# Designing a nanobody against an AsnC/Lrp ligand binding domain protein

The target is a transcription regulator AsnC/Lrp ligand binding domain-containing protein from unclassified Thermoplasmata.

Target sequence: MVFAYVLISTKNSYEHEVAGKLSRLDEVVDVEPLLVEETALADPFFEDYALIVKIKADNSKILKKIVDDKIHTIYGVEKTKVASRPKF

Starting nanobody, numbered sequentially rather than by an antibody scheme: EVQLVESGGGLVQTGDSLRLSCAASGSNVSLNRVAWFRQAPGKQRELVARVLIKDVTDYADFAKVRFTISRDTAKQTVYLQMSSLRPEDTAVYYCAVFQNGRAYWGQGTQVTVSS

Structure prediction before any mutation:
């Protein structure tokens, strides 16, 4: 079993709807907005990503299928990018 | 209120390693959301690496193998470890911290990689 964080960009005004659909997937552990303050949306830290989601999968091949087949296909999702945790 | 000072830049050769430091100061400094950006002459500023919520890291494609962002919260310092440097990595490198709805930027440190 592996876990990954996925950065998700959405169509304008679809952040809440997409977050709701993501939270209903069995593979999704957690969904968070990347920024909660309006002024931060103009900040280069976001680069069009609105949500971060933690997902679980049996292995990396299944992880990729979840992203491609279950997440990217949600209406309102535009871009997806798998992120990593800090190495310590 | 947050002040950032980058250091560790300089002239190096292709293949060298270099560690950039970013010292943060001010009241109530948080290193929860930090980033390194770079800007080469005549190019747009671009993300190198960032730390987001829950200590998640995000790297630009050119950086994800060769560079590592890290923090030392006790020293209030952000680092960028760069390895296998190439001439196209030549740029001014900027540290950024996001908190309280704002981004704070350092003045930058020059990195020059000779062939």
């Amino acid at each position: 079993m592996v876990f990954a964080y996925v950065l998700i960009s959405t169509k304008n005004s679809y952040e809440h709807e997409v977050a709701g659909k993501l939270s209903r997937l069995d593979e999704v552990v957690d969904v968070e907005p990347l920024l909660v303050e309006e002024t931060a949306l103009a900040d280069p830290f976001f680069e069009d990503y609105a949500l971060i989601v933690k997902i679980k999968a049996d292995n990396s091949k299944i992880l990729k299928k979840i992203v491609d087949d279950k997440i990217h296909t949600i209406y309102g999702v535009e871009k997806t990018k798998v992120a990593s945790r800090p190495k310590f | 209120e947050v002040q950032l000072v980058e250091s560790g830049g300089g002239l190096v050769q292709t293949g060298d390693s270099l560690r950039l430091s970013c010292a943060a100061s001010g009241s109530n400094v948080s290193l929860n959301r930090v980033a390194w950006f770079r800007q080469a002459p005549g190019k747009q500023r671009e993300l190198v690496a960032r730390v987001l919520i829950k200590d998640v890291t995000d790297y630009a494609d050119f950086a994800k193998v060769r560079f590592t962002i890290s923090r030392d919260t006790a020293k209030q310092t952000v680092y960028l470890q760069m390895s296998s440097l190439r001439p196209e990595d030549t740029a001014v490198y900027y540290c950024a911290v996001f908190q309280n709805g704002r981004a704070y930027w350092g003045q930058g440190t020059q990195v020059t990689v000779s062939s």

All structures and binding effects described here were computed, not measured.

## 1. L52->P + F98->L + G101->S

In the starting nanobody, L52 in CDR2 rested against target L7 and L34. In CDR3, F98 contacted target A40 and F45, and the G101 backbone hydrogen-bonded to target T39.

Predicted binding was much weaker, and no reliable pose emerged. Proline and the loss of glycine both restrict a backbone, so either loop may have been distorted.

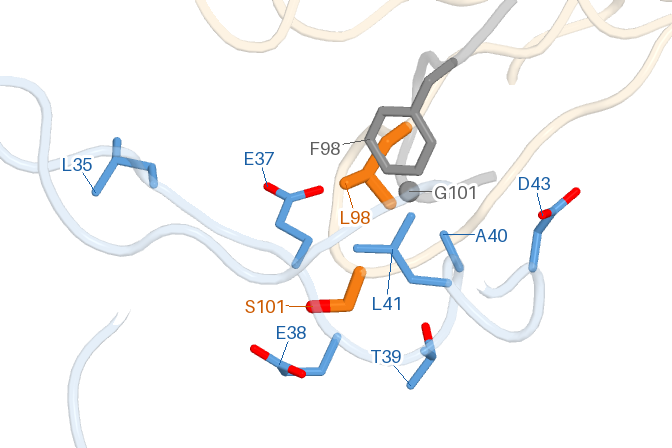
F98->L and G101->S near target T39, A40 and D43, with old side chains gray, new ones orange and target residues blue. Throughout, dashed lines are the polar contacts of just the one model drawn; the text follows the consensus of the predictions, so the two can differ.

## 2. R33->Y + N100->W + G101->D

R33 in CDR1 hydrogen-bonded to the backbone of target L34 and lay against target F45. In CDR3, N100 grazed target E37 and G101 bonded to target T39.

The calculation strongly disfavored this variant and could not place it confidently. Exchanging a positive charge for a negative one may have been costly beside an acidic target loop.

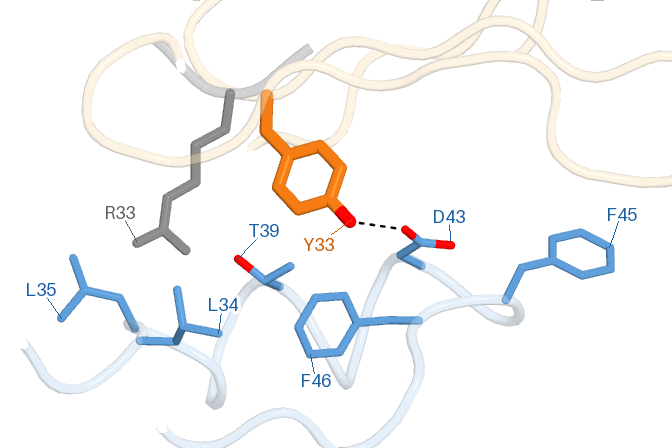
R33->Y beside target L34, L35, F45 and F46.

## 3. R33->W + K54->N + Y59->F

Binder R33 touched target L34 and F45. In CDR2, K54 met target Y5 and E32 and formed a salt bridge with D30, while the Y59 backbone bonded to target K81.

Predicted affinity was lower, with an uncertain pose. Phenylalanine can keep a backbone bond, so the two lost positive side chains seemed the likelier cause.

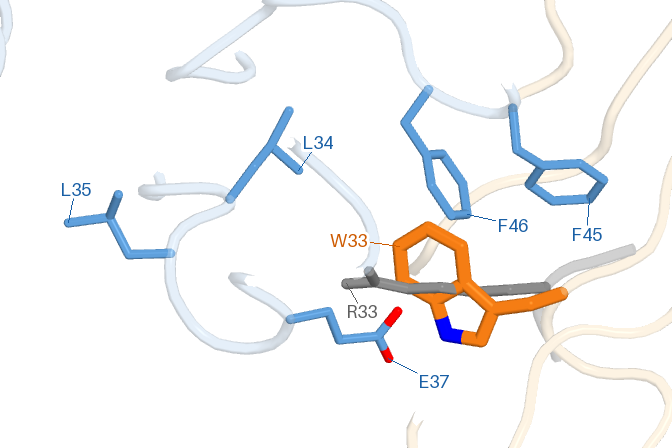
R33->W beside target L34, E37, F45 and F46.

## 4. L52->I + F98->N + A103->T

Binder L52 contacted target L7 and L34, F98 contacted target A40 and F45, and A103 in CDR3 only brushed target D43.

These mutations were predicted to improve binding, and the variant became the current lead. N98 and T103 both hydrogen-bonded to target D43 and lay against F45, with N98 also reaching target F46. Binder I52 kept target L7. Giving the D43 carboxylate polar partners plausibly outweighed losses elsewhere, including the salt bridge from binder K54.

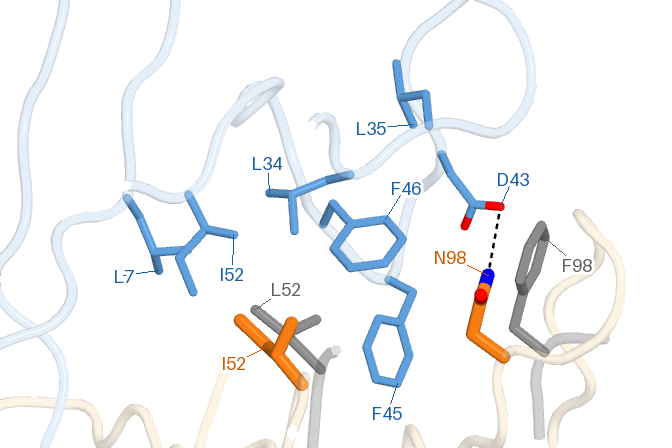
F98->N and L52->I among target L7, D43, F45 and F46.

## 5. I53->R + R102->K

I53 in CDR2 sat against target I52, and R102 in CDR3 made marginal contact with target D43.

The pair was expected to hurt badly, and the complex was poorly defined. Placing a charged arginine against a hydrophobic side chain may have mattered more than the conservative lysine swap.

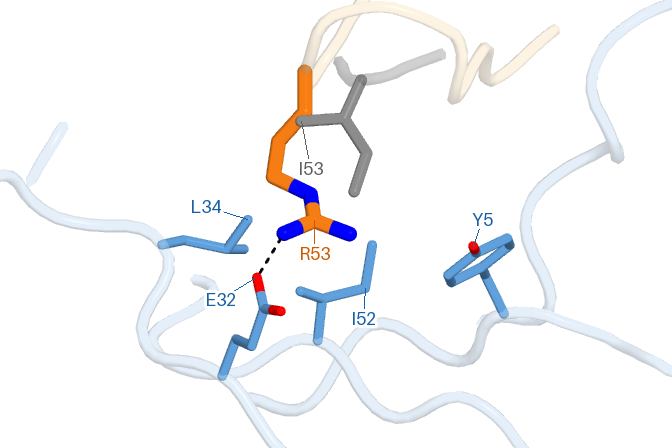
I53->R near target Y5, E32, L34 and I52.

## 6. I52->L + T57->R + D58->F

In CDR2, I52 touched target L7, T57 paired backbone to backbone with target S84, and D58 contacted target L7 while forming a salt bridge with K81.

Predicted affinity fell sharply, leaving no dependable pose. Phenylalanine could not preserve the salt bridge, and arginine may have crowded the backbone pairing.

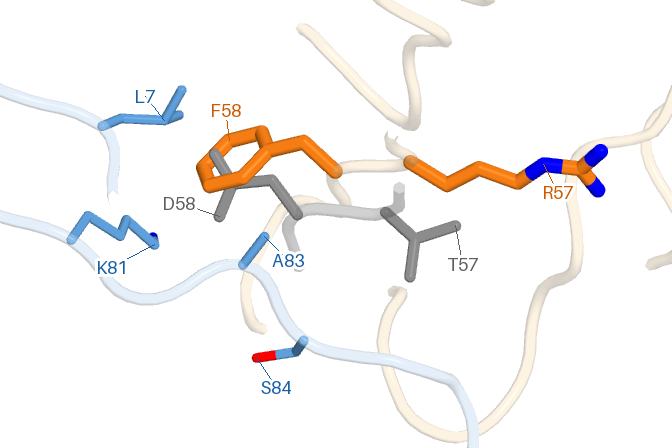
T57->R and D58->F near target L7, K81, A83 and S84.

## 7. V34->T + N98->G

V34 in CDR1 scarcely reached target F45, whereas binder N98 bonded to target D43 and contacted F45 and F46.

This variant was heavily disfavored by the calculation, which found no convincing placement. Glycine removed the amide that had engaged D43 and may also have loosened CDR3.

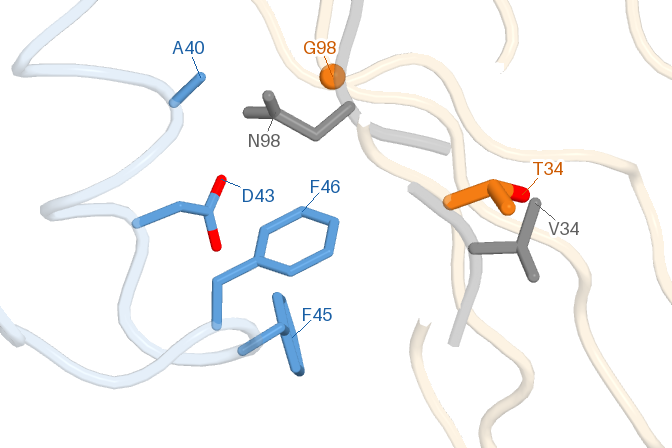
N98->G and V34->T near target A40, D43, F45 and F46.

## 8. R50->H + D58->M + A96->I

R50 in CDR2 lay against target F45, bonded to its backbone and formed a salt bridge with E47, though close to the like charge of K81. Binder D58 contacted target L7 and paired with K81, and A96 in CDR3 skimmed target F45.

Predicted binding was far weaker, without a trustworthy pose. Losing the charged partners of E47 and K81 was a plausible cause.

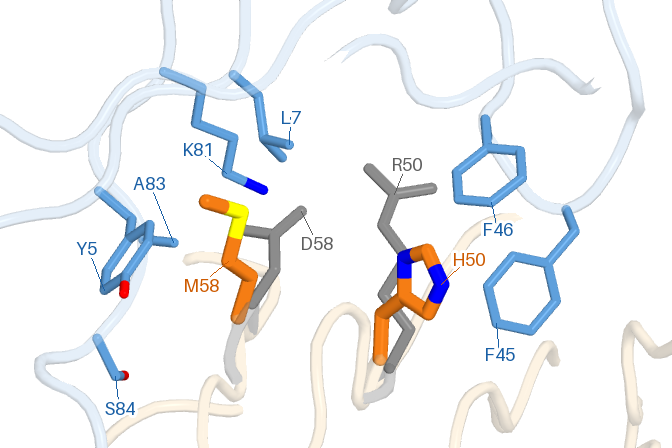
D58->M and R50->H near target L7, F45 and K81, with the variant laid onto the earlier design's pose.

## 9. I52->P + I53->V + D55->E

Within CDR2, I52 touched target L7, I53 touched target I52, and D55 lightly met target P86 and K87.

The combination was predicted to impair binding severely, and its pose was unresolved. As in variant 1, proline at 52 may have bent CDR2 unfavorably, although neither variant tested it alone.

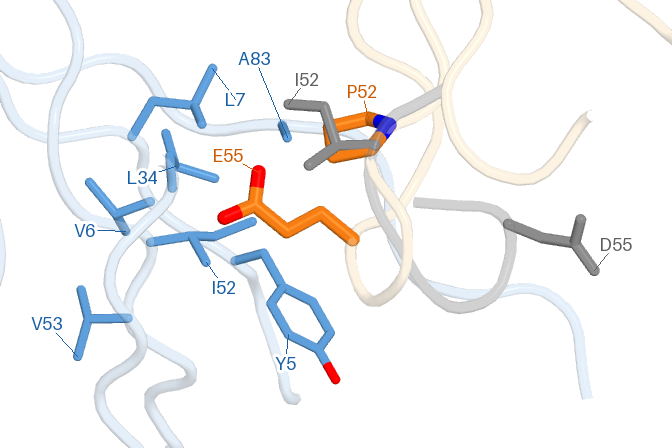
D55->E and I52->P near target Y5, L7 and I52, with the variant superimposed on the earlier design's pose.

## 10. R33->V + V51->L + Y59->W

Binder R33 lay across target F45 and F46. In CDR2, V51 grazed target F45 and the Y59 backbone bonded to target K81.

Predicted affinity was much lower, and no clear binding mode appeared. Valine was probably too short to replace arginine against the aromatic rings, though the bulkier CDR2 residues could have contributed.

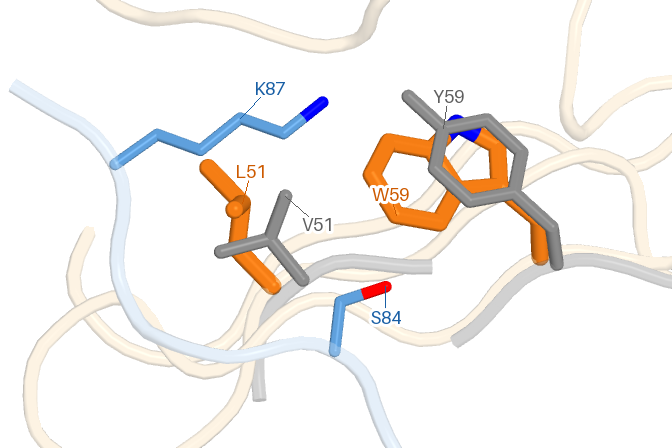
Y59->W and V51->L with target S84 and K87.

## 11. A35->G + I53->T

A35 in CDR1 contacted target F45, and binder I53 contacted target I52.

The calculation favored this pair, and both mutations were carried forward. G35 hardly touched F45 and T53 had no stable partner, but binder I52 gained target F46, D55 gained target Y5, and V56 regained target I52. Smaller side chains may have let their neighbors settle closer, since the mutated residues' own contacts did not explain the gain.

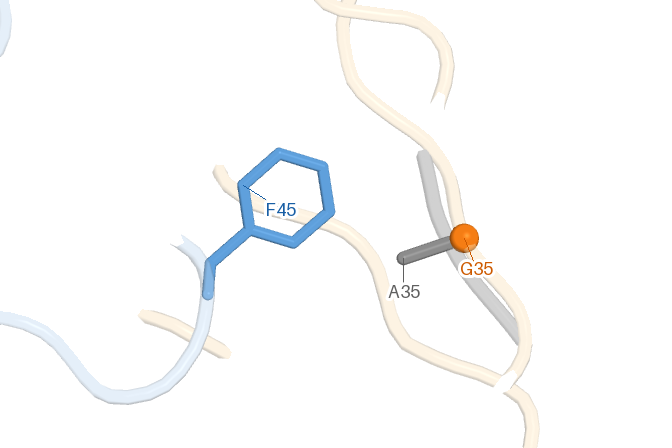
A35->G beside target F45.

## 12. V34->A + N98->L + T103->I

Binder V34 brushed target F45. N98 and T103 both bonded to target D43 and contacted F45, and N98 also met target F46.

These mutations were expected to hurt greatly. L98 lay against target L35 and F46, A34 and I103 made no lasting contact, and binder R33 lost target F45. The nonpolar replacements could not hydrogen-bond to D43, which likely accounted for much of the loss.

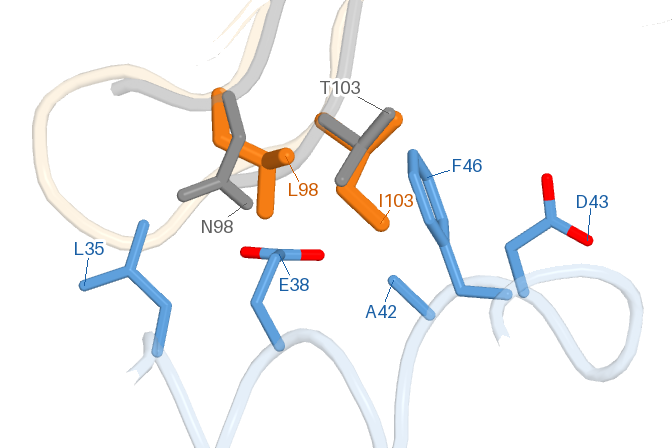
N98->L and T103->I near target L35, D43 and F46, with the old binder laid onto the new pose.

## 13. N32->D + V34->T + G101->K

In CDR1, N32 had no consistent target contact and V34 skimmed target F45. Binder G101 only grazed target V36 and D43.

Predicted binding was stronger, making this the current lead. K101 hydrogen-bonded to the backbone of target P33, while D32 and T34 added no contacts. Binder R33 gained a salt bridge with target E32, and CDR2 traded several contacts, bringing T53 against target Y5. The new polar bonds may have driven the gain. Tolerance of T34 also pointed to G98 as the problem in variant 7.

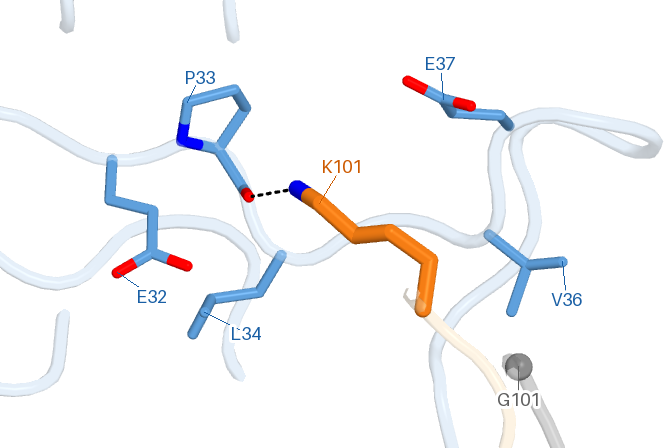
G101->K near target E32, P33, L34 and V36.

## 14. R33->M + R50->K

Binder R33 paired with target E32 and contacted F45 and F46. Binder R50 paired with target E47 and engaged F45, including its backbone.

Predicted affinity dropped steeply, and the pose became unreliable. Methionine lacks charge, and lysine lacks arginine's flat, multiply hydrogen-bonding tip, so both could have weakened the hold around F45.

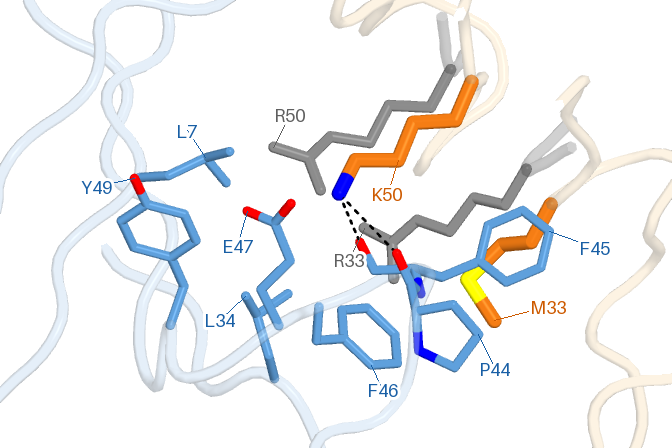
R50->K and R33->M near target F45, F46 and E47.

## 15. I52->L + T103->I

Binder I52 now sat against target F46, I52 and A83, while T103 bonded to target D43 and touched F45.

The pair was predicted to impair binding substantially. L52 shifted to target L7, and I103 touched D43 and F45 without the hydrogen bond. Binder R50, T53 and V56 also lost contacts. Both the missing hydroxyl and altered CDR2 packing may have contributed.

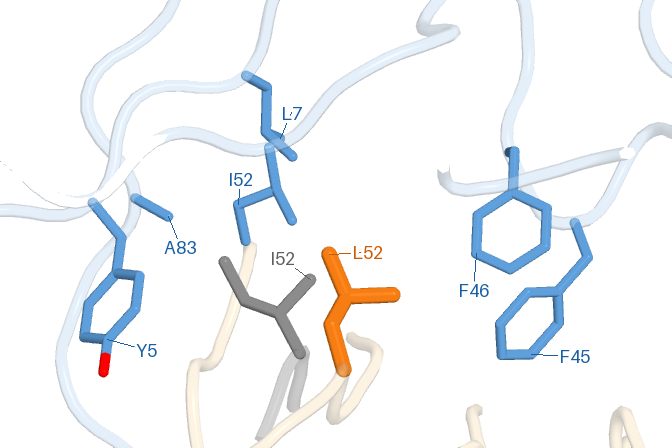
Binder I52->L among target L7, F46, I52 and A83.

## 16. G35->A + N98->Y

Binder G35 made slight contact with target F45, and N98 bonded to target D43 while touching F45.

Much weaker binding was predicted. A35 met F45, and Y98 lay against target D43, F45 and F46, but its hydrogen bond was gone, as was the salt bridge from binder R33. Extra bulk apparently could not replace these polar interactions.

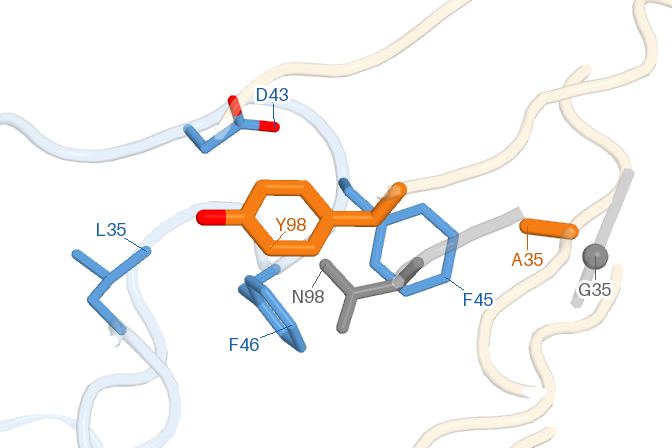
N98->Y and G35->A near target L35, D43, F45 and F46.

## 17. K101->G + T103->L

In CDR3, K101 bonded to the backbone of target P33, and T103 engaged target D43 and F45.

The calculation strongly disfavored the variant, and the pose shifted. G101 merely brushed target V36, L103 contacted target P44 and F45, and binder R33 exchanged its salt bridge for a bond to the target L34 backbone. Losing the CDR3 hydrogen bonds probably let the nanobody slip.

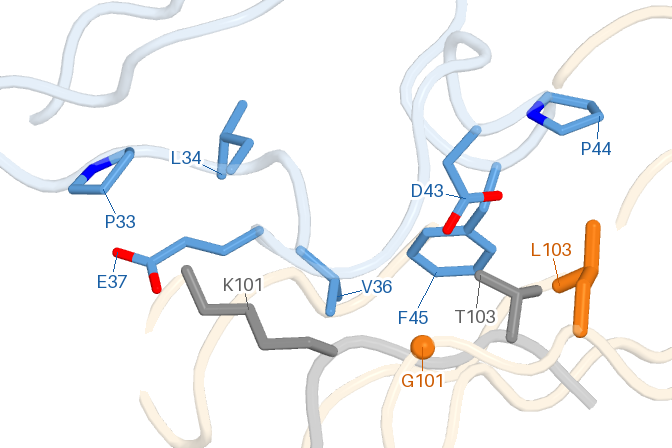
T103->L and K101->G near target P33, V36, D43 and F45.

## 18. R33->Y + D58->E + T103->I

Binder R33 and D58 formed salt bridges with target E32 and K81, respectively, and T103 bonded to target D43.

Predicted affinity was far lower, with no credible pose. Glutamate preserved the charge at 58, so the lost arginine and hydroxyl seemed likelier causes, consistent with earlier variants.

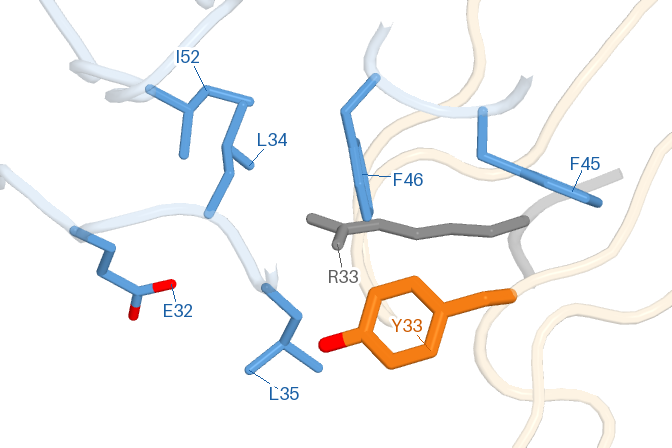
R33->Y near target E32, L34, F45 and F46.

## 19. V51->Y + V56->Y

In CDR2, V51 grazed target F45, and V56 contacted target Y5, A83 and S84.

The two tyrosines were expected to help, and both were kept. Y51 remained marginal, whereas Y56 retained the valine's contacts and extended to target F3, A4 and R85. Binder R50 also no longer sat close to the like charge of target K81. The broad ring at 56 covering the target's strands was the likeliest explanation, although it was not tested alone.

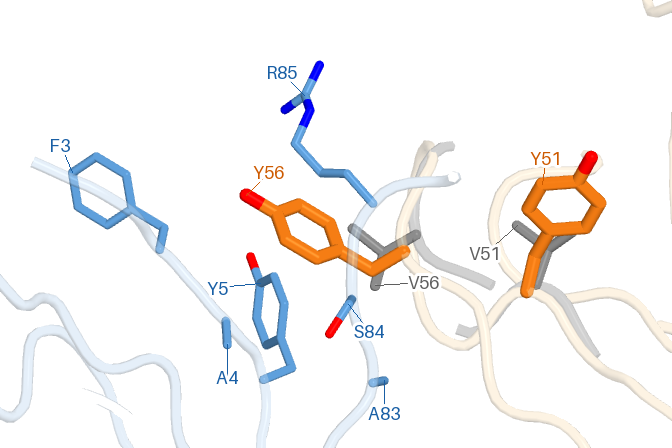
V56->Y and V51->Y with target F3, A4, Y5, A83, S84 and R85.

## What the target wants from a binder

Variant 19 was the best design, with a confidently modelled interface and much stronger predicted binding than the start. It carried N32->D + V34->T + A35->G + V51->Y + L52->I + I53->T + V56->Y + F98->N + G101->K + A103->T.

Final sequence: EVQLVESGGGLVQTGDSLRLSCAASGSNVSLDRTGWFRQAPGKQRELVARYITKDYTDYADFAKVRFTISRDTAKQTVYLQMSSLRPEDTAVYYCAVNQNKRTYWGQGTQVTVSS

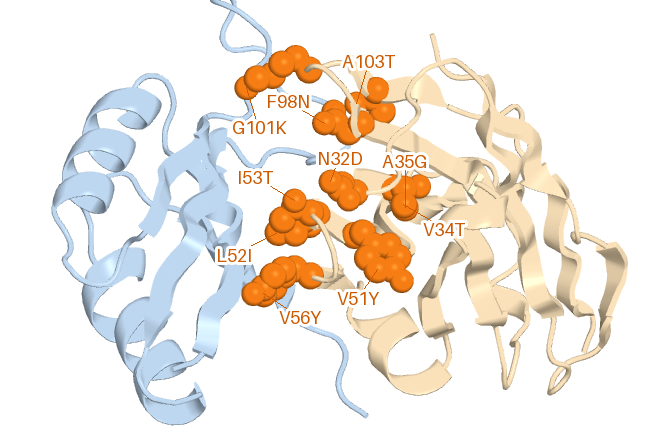
The final complex, with the target pale blue, the binder pale orange and side chains that differ from the start as orange spheres.

The predictions favored surrounding target F45 while satisfying nearby polar groups. Binder F37 and A96 contacted that residue, and W105 covered target P44. Arginines at binder 33 and 50 combined contact with F45 and salt bridges to target E32 and E47. In CDR3, small hydrogen-bond donors, N98 and T103, suited target D43, and the long K101 reached the target P33 backbone.

Along the target's strands, the predictions favored a branched hydrophobic isoleucine at binder 52, an aromatic at 56, and an aspartate at 58 facing target K81, with backbone hydrogen bonds from binder 57 and 59. They disfavored variants that replaced either arginine, put proline at 52, removed the charge at 58, or traded the donors at 98 and 103 for nonpolar or bulky residues. Because every variant combined mutations, these preferences for individual positions remain inferences.